# Editing a nanobody against a Clostridium kluyveri protein

The target is a predicted transcriptional regulator from Clostridium kluyveri.

Target sequence: MNGLNLKIERIKKGLSQKQLASMLGVTNQTISDYERCKISPSLSNMEKICKILNINPRKLFFNNDEKEGDKVLEIIIPEDNKKLDRQIKALEYAIQHNTNEKDKCIHKKAYDRLVEERKNRLAKEDSDND

Starting nanobody binder, numbered sequentially along its chain: QVQLVESGGGLVQAEGSLRLSCLVSGDNPSIDDAGWYRQAPGKQREFVARIINEVIKEYADSVRGRFTISKDNSKKTLYLQMGSLQPEDTAVYYCRLDPKPDYWGQGTQVTVSS

Predicted starting complex, target first:
């Protein structure tokens, strides 16, 4: 998990959100939003974060095999378009109504992955009709 | 009222495989957020795997690539496919339904001999 792992590694270095924000040239709220998975850092800012924290990017930026502490996340993409659309709506609802910040980040990551896949399927369908 | 019944445990040699089942019964139970935990003798119960909304799976790093969680909503059954078993996987395995953290099954013993 990206945002929670960022928080853990920041705290391990003894840095406040304000201190890390100053080193990056961003606001304290921006660091808070990264850690809460509300926004994602640019590639440049991710590289700076890893350099500041002196960590392997694997701790922050692993996609399908990411660890969150001692856990590994796997996201399953349905092959059927109707099932895919239903799961996207279910994830959207869970993100809006979830009170657990850890689960919110997991649901958001799954949502973004499924939406990108649905978009790619629509683009392929339009290309095949040409 | 919801009941959880684990099955499929047993004695197996190292590098072997087992498939655990958790049958969920009772008043319209949901297995949309469900998981497996295990407890070895003299240790605290620890997380093994969790499935959420059929599209999200989490695994303890220690079982990554060896264990697979799945479910069948029509049978109201949660599964754990365990492969490449090692002696350190020896434990009582429990299924759990979220959001009822106080509801656990009786557990099923898995013993892996060297």
């Amino acid at each position: 998990m990206n945002g929670l792992n960022l928080k853990i590694e920041r705290i391990k270095k003894g840095l406040s959100q304000k201190q890390l924000a100053s080193m990056l040239g961003v606001t304290n709220q921006t660091i808070s939003d990264y850690e809460r998975c509300k926004i994602s850092p640019s590639l440049s800012n991710m590289e700076k974060i890893c350099k500041i924290l002196n960590i392997n990017p694997r701790k922050l930026f692993f996609n399908n095999d990411e660890k969150e502490g001692d856990k590994v996340l796997e996201i399953i993409i349905p092959e059927d378009n109707k099932k895919l659309d239903r799961q996207i709506k279910a994830l959207e609802y869970a993100i809006q109504h979830n009170t657990n910040e850890k689960d919110k980040c997991i649901h958001k990551k799954a949502y973004d992955r499924l939406v990108e896949e649905r978009k790619n399927r629509l683009a392929k369908e339009d290309s095949d009709n040409d | 009222q919801v009941q959880l019944v684990e099955s499929g445990g047993g004695l197996v040699q190292a590098e072997g495989s087992l498939r655990l089942s958790c049958l969920v019964s009772g008043d319209n139970p949901s297995i949309d957020d469900a998981g497996w935990y295990r407890q070895a003798p003299g240790k605290q119960r620890e997380f093994v795997a969790r499935i959420i909304n059929e599209v999200i799976k989490e695994y303890a790093d220690s079982v990554r690539g060896r264990f697979t969680i799945s479910k069948d909503n029509s049978k109201k059954t949660l599964y754990l496919q365990m492969g490449s078993l090692q002696p350190e996987d020896t434990a009582v395995y429990y299924c759990r339904l979220d959001p009822k953290p106080d509801y656990w099954g009786q557990g099923t013993q898995v013993t892996v001999s060297s």

All structures and binding outcomes here are computed predictions, with no experimental measurements behind them.

## Trial 1

Is E54Y/I56L in the binder favourable or unfavourable for binding?

Unfavourable, by prediction. In the binder's CDR2 loop, E54 grazes target I76, K83 and Q87, while I56 rests against a target helix at I106, H107 and A110. The variant cannot be placed reliably, and either the bulky tyrosine or leucine's different branching might spoil the fit. The starting sequence remains the working design.

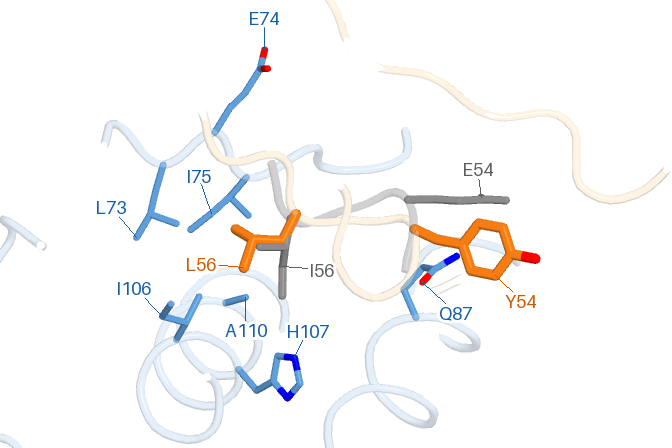
I56L and E54Y near target Q87, I106, H107 and A110, with old side chains gray, new ones orange and target residues blue. Each close-up shows one of several predicted models, with close polar atoms joined by dashes; the description keeps to bonds found in a majority of the models.

## Trial 2

Does the D32N/E58L variant retain less affinity than the working design?

No, it is predicted to hold more. Binder E58 lies against target L73, near the similarly charged E68. Leucine keeps the L73 contact, removes the charge and reaches target I106, which may suit this hydrophobic patch. Position 32 in CDR1 makes no lasting contact, though it could share the credit. Binder K57 gains packing against target E74, while binder D61 loses its backbone hydrogen bond to target D70. Both edits are carried forward.

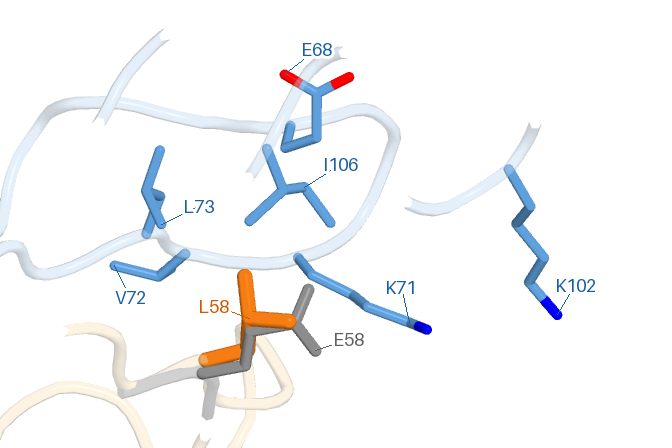
E58L beside target E68, L73 and I106.

## Trial 3

Does I52Y/V55Q enhance binding to the target?

No, it greatly reduces predicted binding. Binder I52 leans on target H107, and binder V55 sits among target I76, P78, Q87 and L91, its backbone hydrogen-bonded to I76. No dependable complex emerges for the variant. Polar glutamine may suit that largely hydrophobic site poorly, or tyrosine may crowd the helix. Neither edit is kept.

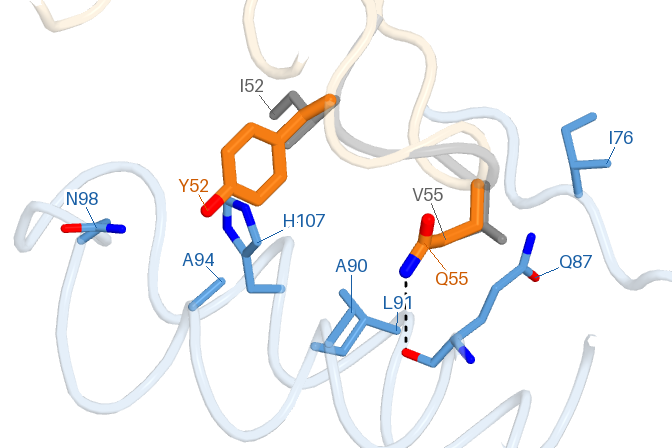
V55Q and I52Y with target I76, Q87, L91 and H107.

## Trial 4

How does R50K/I52L change affinity for the target?

It probably leaves it unchanged, according to the prediction. Binder R50 in CDR2 forms a salt bridge with target D103 that lysine does not maintain. L52 keeps the contact with target H107 and adds I106. Either the bridge contributes little or the added packing offsets its loss. The working design stays as it is.

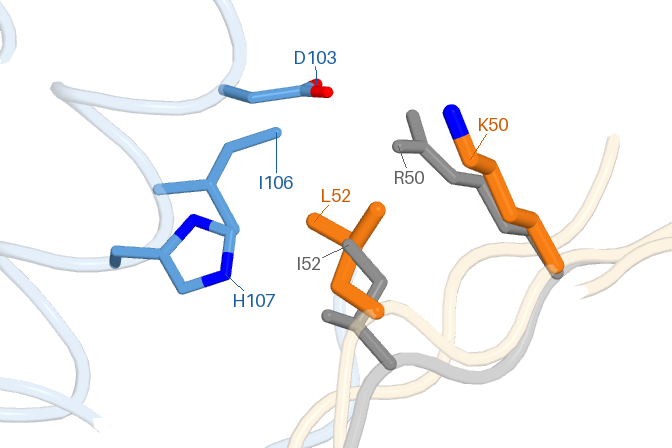
I52L and R50K with target D103, I106 and H107.

## Trial 5

Which word fits the S30T/E54D/L58E variant's binding: stronger or weaker?

Weaker, by a wide predicted margin. Binder S30 in CDR1 has no regular partner, E54 lies against target Q87, and L58 meets target L73 and I106. The variant's placement is uncertain. Shortening residue 54 while restoring a charge at 58 could disturb the packing, but no single edit can be blamed. All are dropped.

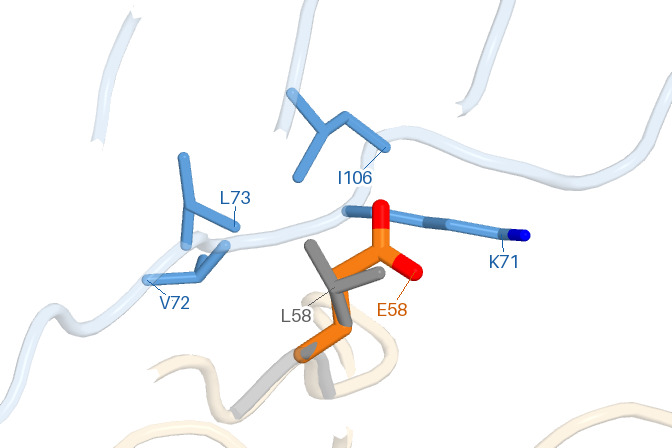
L58E with target K71, V72, L73 and I106.

## Trial 6

If P29V/N53G were made, would you call the result a stronger or weaker binder?

Stronger, as modelled. Position 29 in CDR1 has no persistent contact before or after. Binder N53 in CDR2 brushes target Q87 and L91, and glycine gives up even that. The contacts do not explain the gain, although both edits allow more backbone freedom, which might help the loops settle. Both join the working design.

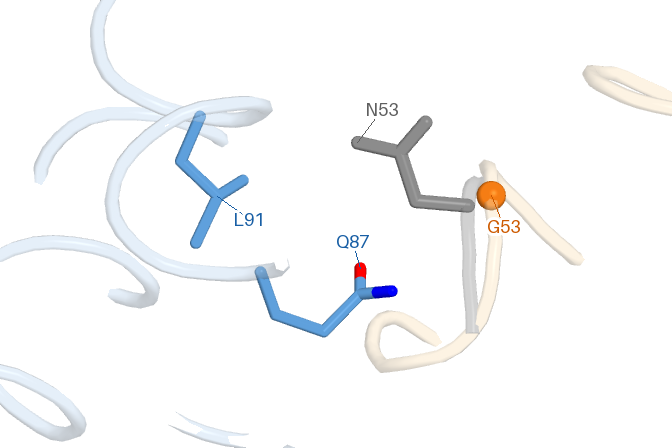
N53G near target Q87 and L91.

## Trial 7

Is D33E/Y59G favourable or unfavourable for binding?

Strongly unfavourable, by prediction. Binder D33 in CDR1 lies near another acid, target D103, and binder Y59 in CDR2 pairs its backbone with target V72. The variant finds no convincing position. Glutamate could bring the like charges closer, and flexible glycine could loosen the strand pairing. Both edits are set aside.

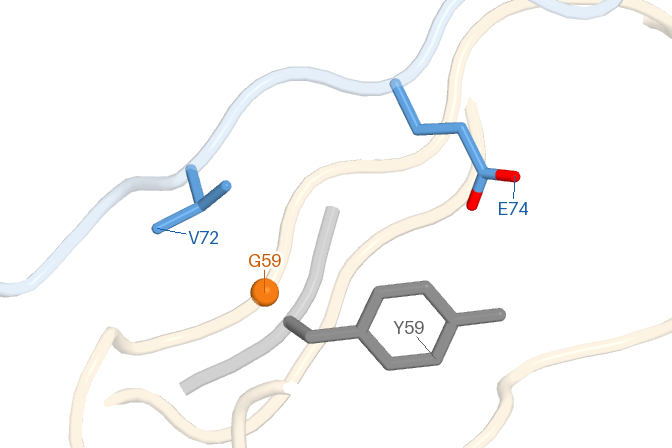
Y59G beside target V72 and E74.

## Trial 8

Does the I52L/P99E variant retain less affinity than the working design?

No, it is expected to retain about the same. Binder position 52 trades packing against target H107 for glancing contact with I106 and H107, and binder K57 gains contact with target I76. Position 99 in CDR3 has no regular partner as either residue. These small shifts fit a neutral result, and neither edit is adopted.

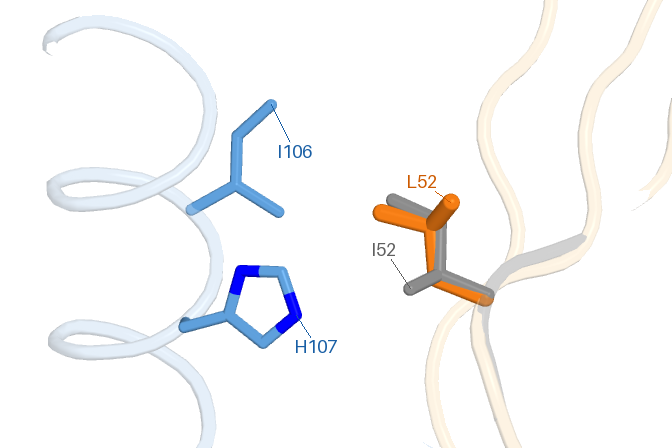
I52L beside target I106 and H107.

## Trial 9

Does I56A/L58G enhance binding to the target?

No, it sharply reduces computed binding. Together, binder I56 and L58 cover target L73, I106, H107 and A110. The variant has no trustworthy bound structure, but alanine and glycine offer little to bury, so lost hydrophobic packing is a likely cause. The working design keeps its larger side chains.

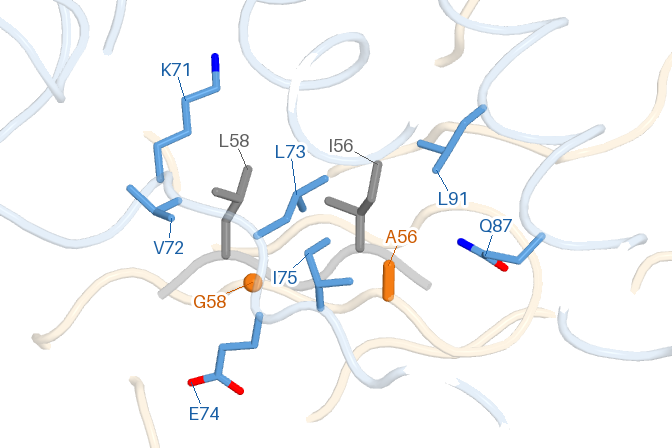
I56A and L58G with target V72, L73, E74 and I75.

## Trial 10

How does K57D/L58Y change affinity for the target?

It is predicted to lower it greatly. Binder K57 in CDR2 lies against target E74 and shares a backbone hydrogen bond with it, so aspartate would put one acid beside another. Tyrosine may also be too large for leucine's place at target L73 and I106. With the variant's contacts unresolved, both explanations are inferences. Neither edit is kept.

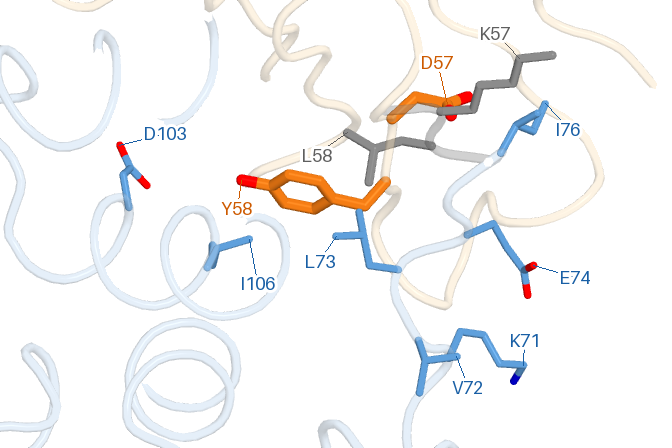
L58Y and K57D with target L73, E74, I76 and I106.

## Trial 11

Which word fits the I56L/L58D variant's binding: stronger or weaker?

Weaker, and by far, in the prediction. Binder I56 and L58 share target I106 as a partner, and the variant cannot be positioned with confidence. Aspartate would bring charge to a hydrophobic surface. I56L also appears in the loss in trial 1, suggesting that shape matters at 56, though neither trial isolates it. Both edits are dropped.

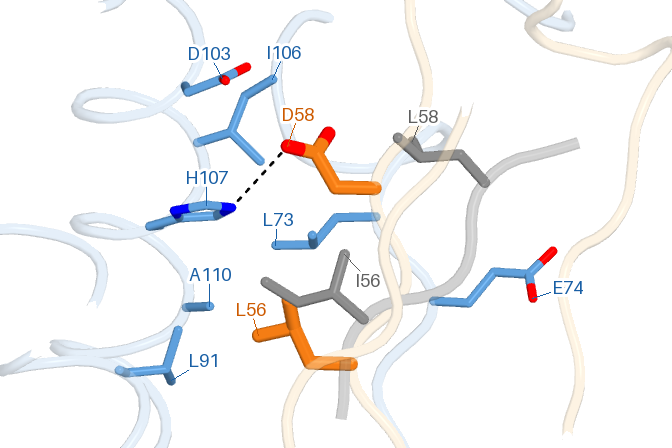
I56L and L58D with target L73, I106, H107 and A110.

## Trial 12

If I31L/A34V/I52L were made, would you call the result a stronger or weaker binder?

Stronger, as computed. Binder positions 31 and 34 in CDR1 have no lasting target contact before or after. Where I52 rests on target H107, L52 skims D103, I106 and H107. Binder K57 gains contact with target I76, and framework D61 recovers its backbone bond to target D70. Since I52L appears in neutral trials 4 and 8, the CDR1 edits may help indirectly, perhaps through the binder's internal packing. All three are carried forward.

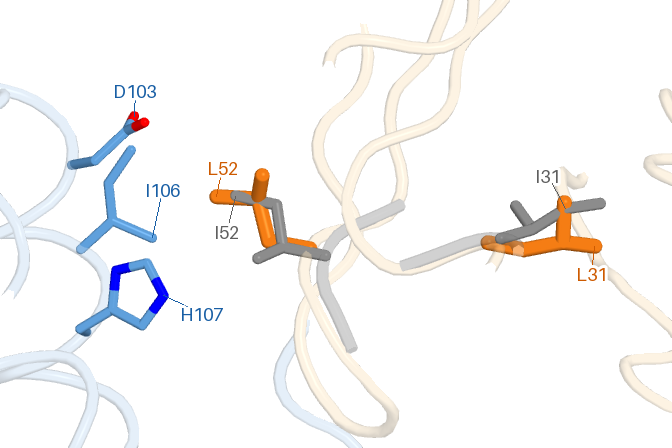
I52L and I31L with target D103, I106 and H107.

## Trial 13

Is V55T/Y59D favourable or unfavourable for binding?

Very unfavourable, as modelled. Binder V55 and Y59 bond to the target strand's backbone at I76 and V72 respectively, and the variant yields no reliable arrangement. Threonine resembles valine in shape but brings a hydroxyl toward target P78 and L91, while aspartate is a poor strand former. Either could undermine the pairing, and neither is kept.

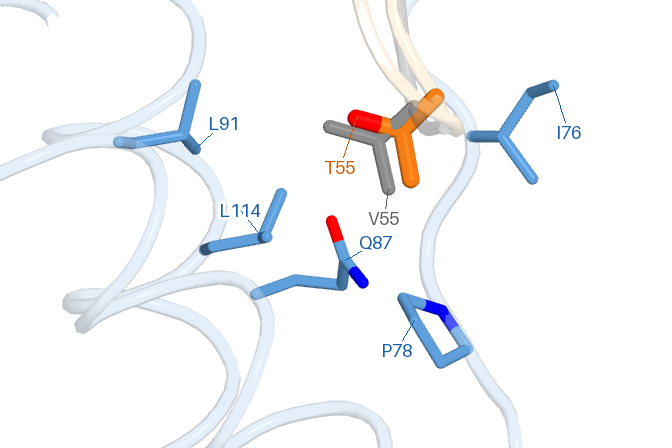
V55T overlaid on the earlier design's pose, with target I76, P78, Q87 and L91.

## Trial 14

Does the E54T/L58Y variant retain less affinity than the working design?

Yes, it is predicted to retain much less. Binder E54 meets target Q87, and binder L58 meets target L73 and I106, but their replacements' contacts are uncertain. As in trial 10, tyrosine may overfill the site, although the shorter, branched threonine could also be responsible. The working design is unchanged.

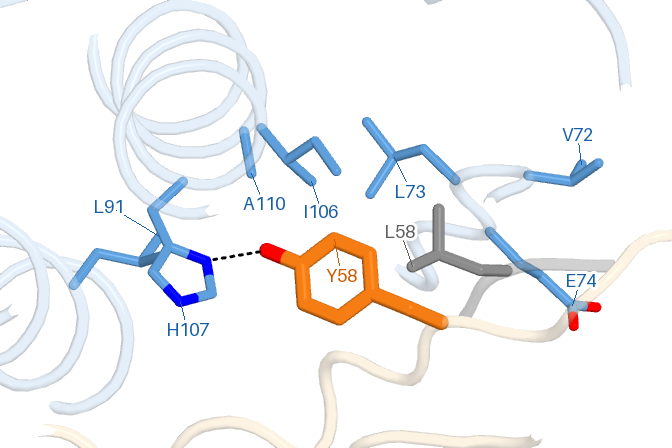
L58Y with target L73, I106, H107 and A110.

## Trial 15

Does L52V/K57E enhance binding to the target?

No, it reduces modelled binding severely. Binder L52 only skims the target helix, whereas K57 bonds to the backbone of target E74 and lies against E74 and I76. The variant has no clear placement. Repulsion from target E74 is plausible, echoing trial 10, but valine may contribute. Both edits are discarded.

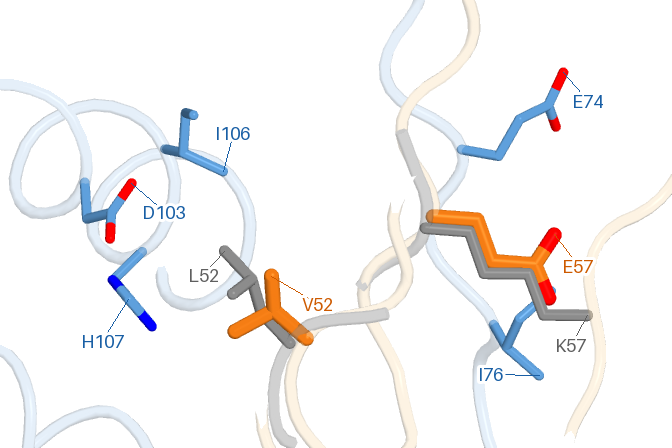
K57E and L52V with target E74, I76, I106 and H107.

## Trial 16

How does R50G/L52Y/Y59V change affinity for the target?

It is expected to lower it greatly. Glycine cannot make binder R50's salt bridge to target D103, tyrosine adds bulk near target H107, and valine replaces the residue paired with target V72. The new contacts cannot be established. Trial 4 tolerates losing the bridge, so crowding or a disturbed binder fold seems a likelier cause. No edit is kept.

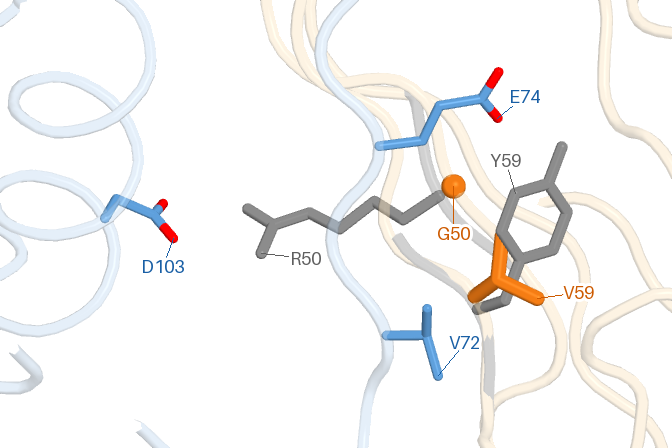
Y59V and R50G overlaid on the earlier design's pose, with target V72, E74 and D103.

## Trial 17

Which word fits the E54L/K57Y variant's binding: stronger or weaker?

Much weaker, by prediction. Yet binder L54 still meets target Q87, and Y57 preserves the backbone bond to target E74 and the packing with E74 and I76. The contacts therefore leave the loss unexplained. Removing the positive charge beside target E74 is one possibility, and a preference for glutamate at binder position 54 is another. Neither edit is adopted.

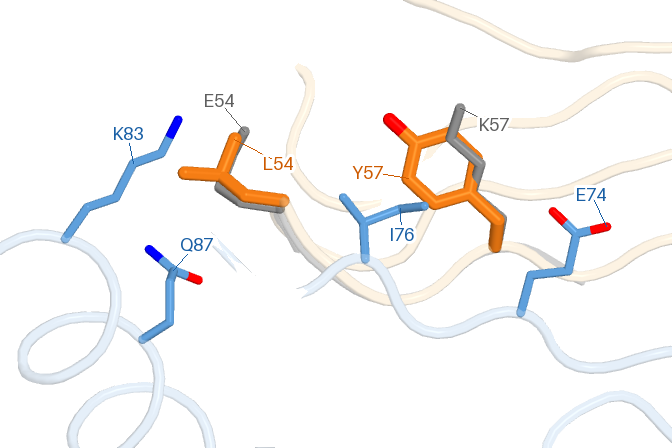
K57Y and E54L with target E74, I76, K83 and Q87.

## Trial 18

If N28S/L58E/P99Q were made, would you call the result a stronger or weaker binder?

Neither; predicted binding is comparable to before. Binder positions 28 in CDR1 and 99 in CDR3 have no regular partners in either form. E58 gives up leucine's packing with target L73 and I106 and again approaches target E68, so the contacts do not explain this tolerance. The result cautions against attributing trial 2 or trial 5 to position 58 alone. The working design stands.

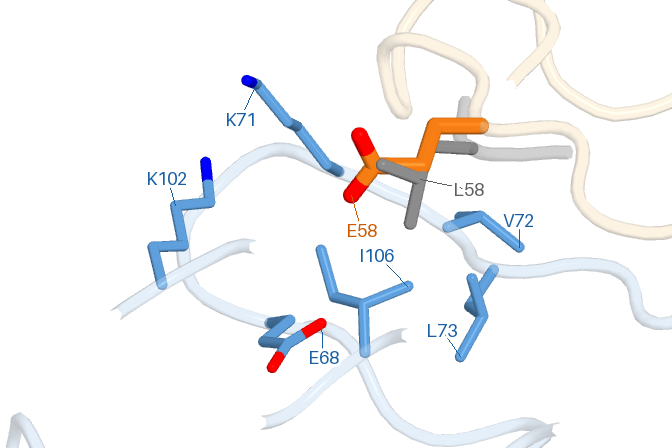
L58E with target E68, L73 and I106.

## What this target wants from a binder

The best design comes from trial 12 and carries P29V/I31L/D32N/A34V/I52L/N53G/E58L. It is predicted to bind far better than the start, with a confidently modelled interface.

Final sequence: QVQLVESGGGLVQAEGSLRLSCLVSGDNVSLNDVGWYRQAPGKQREFVARILGEVIKLYADSVRGRFTISKDNSKKTLYLQMGSLQPEDTAVYYCRLDPKPDYWGQGTQVTVSS

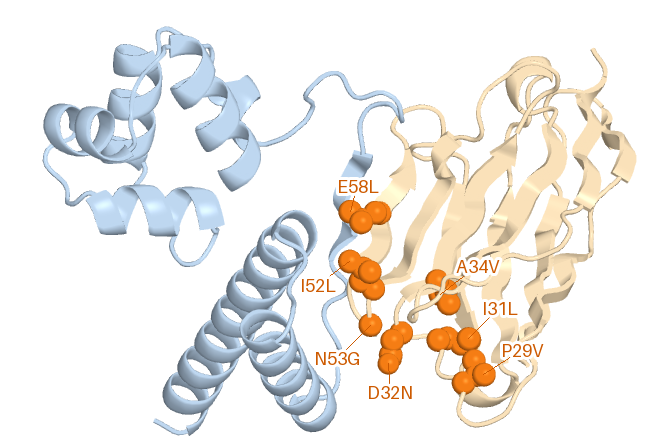
The whole final complex, with the target pale blue, the binder pale orange and side chains that differ from the start as orange spheres.

The predictions favour a CDR2 that pairs with the target's strand, with backbone bonds from binder V55, K57 and Y59 to target I76, E74 and V72. Framework residues F47, D61 and R64 add contacts between target E68 and V72.

They favour compact hydrophobic side chains along this pairing: valine at 55 against target P78 and L91, isoleucine at 56 against target I106, H107 and A110, and leucine at 58, where glutamate is tolerated in one combination. They also favour keeping binder E54 beside target Q87, a positive K57 beside target E74, and tyrosine at 59. Binder position 52 accepts isoleucine or leucine, and the R50 salt bridge appears dispensable alongside I52L. Every gain includes a CDR1 edit without direct contact, so supporting positions merit attention.

The predictions disfavour variants with polar residues at binder position 55, a smaller or reshaped 56, acids or tyrosine at 57, tyrosine at 52 or 58, glycine or aspartate at 58, or replacements at 54 or 59. Because the edits always come in combination, each single-position preference remains an inference.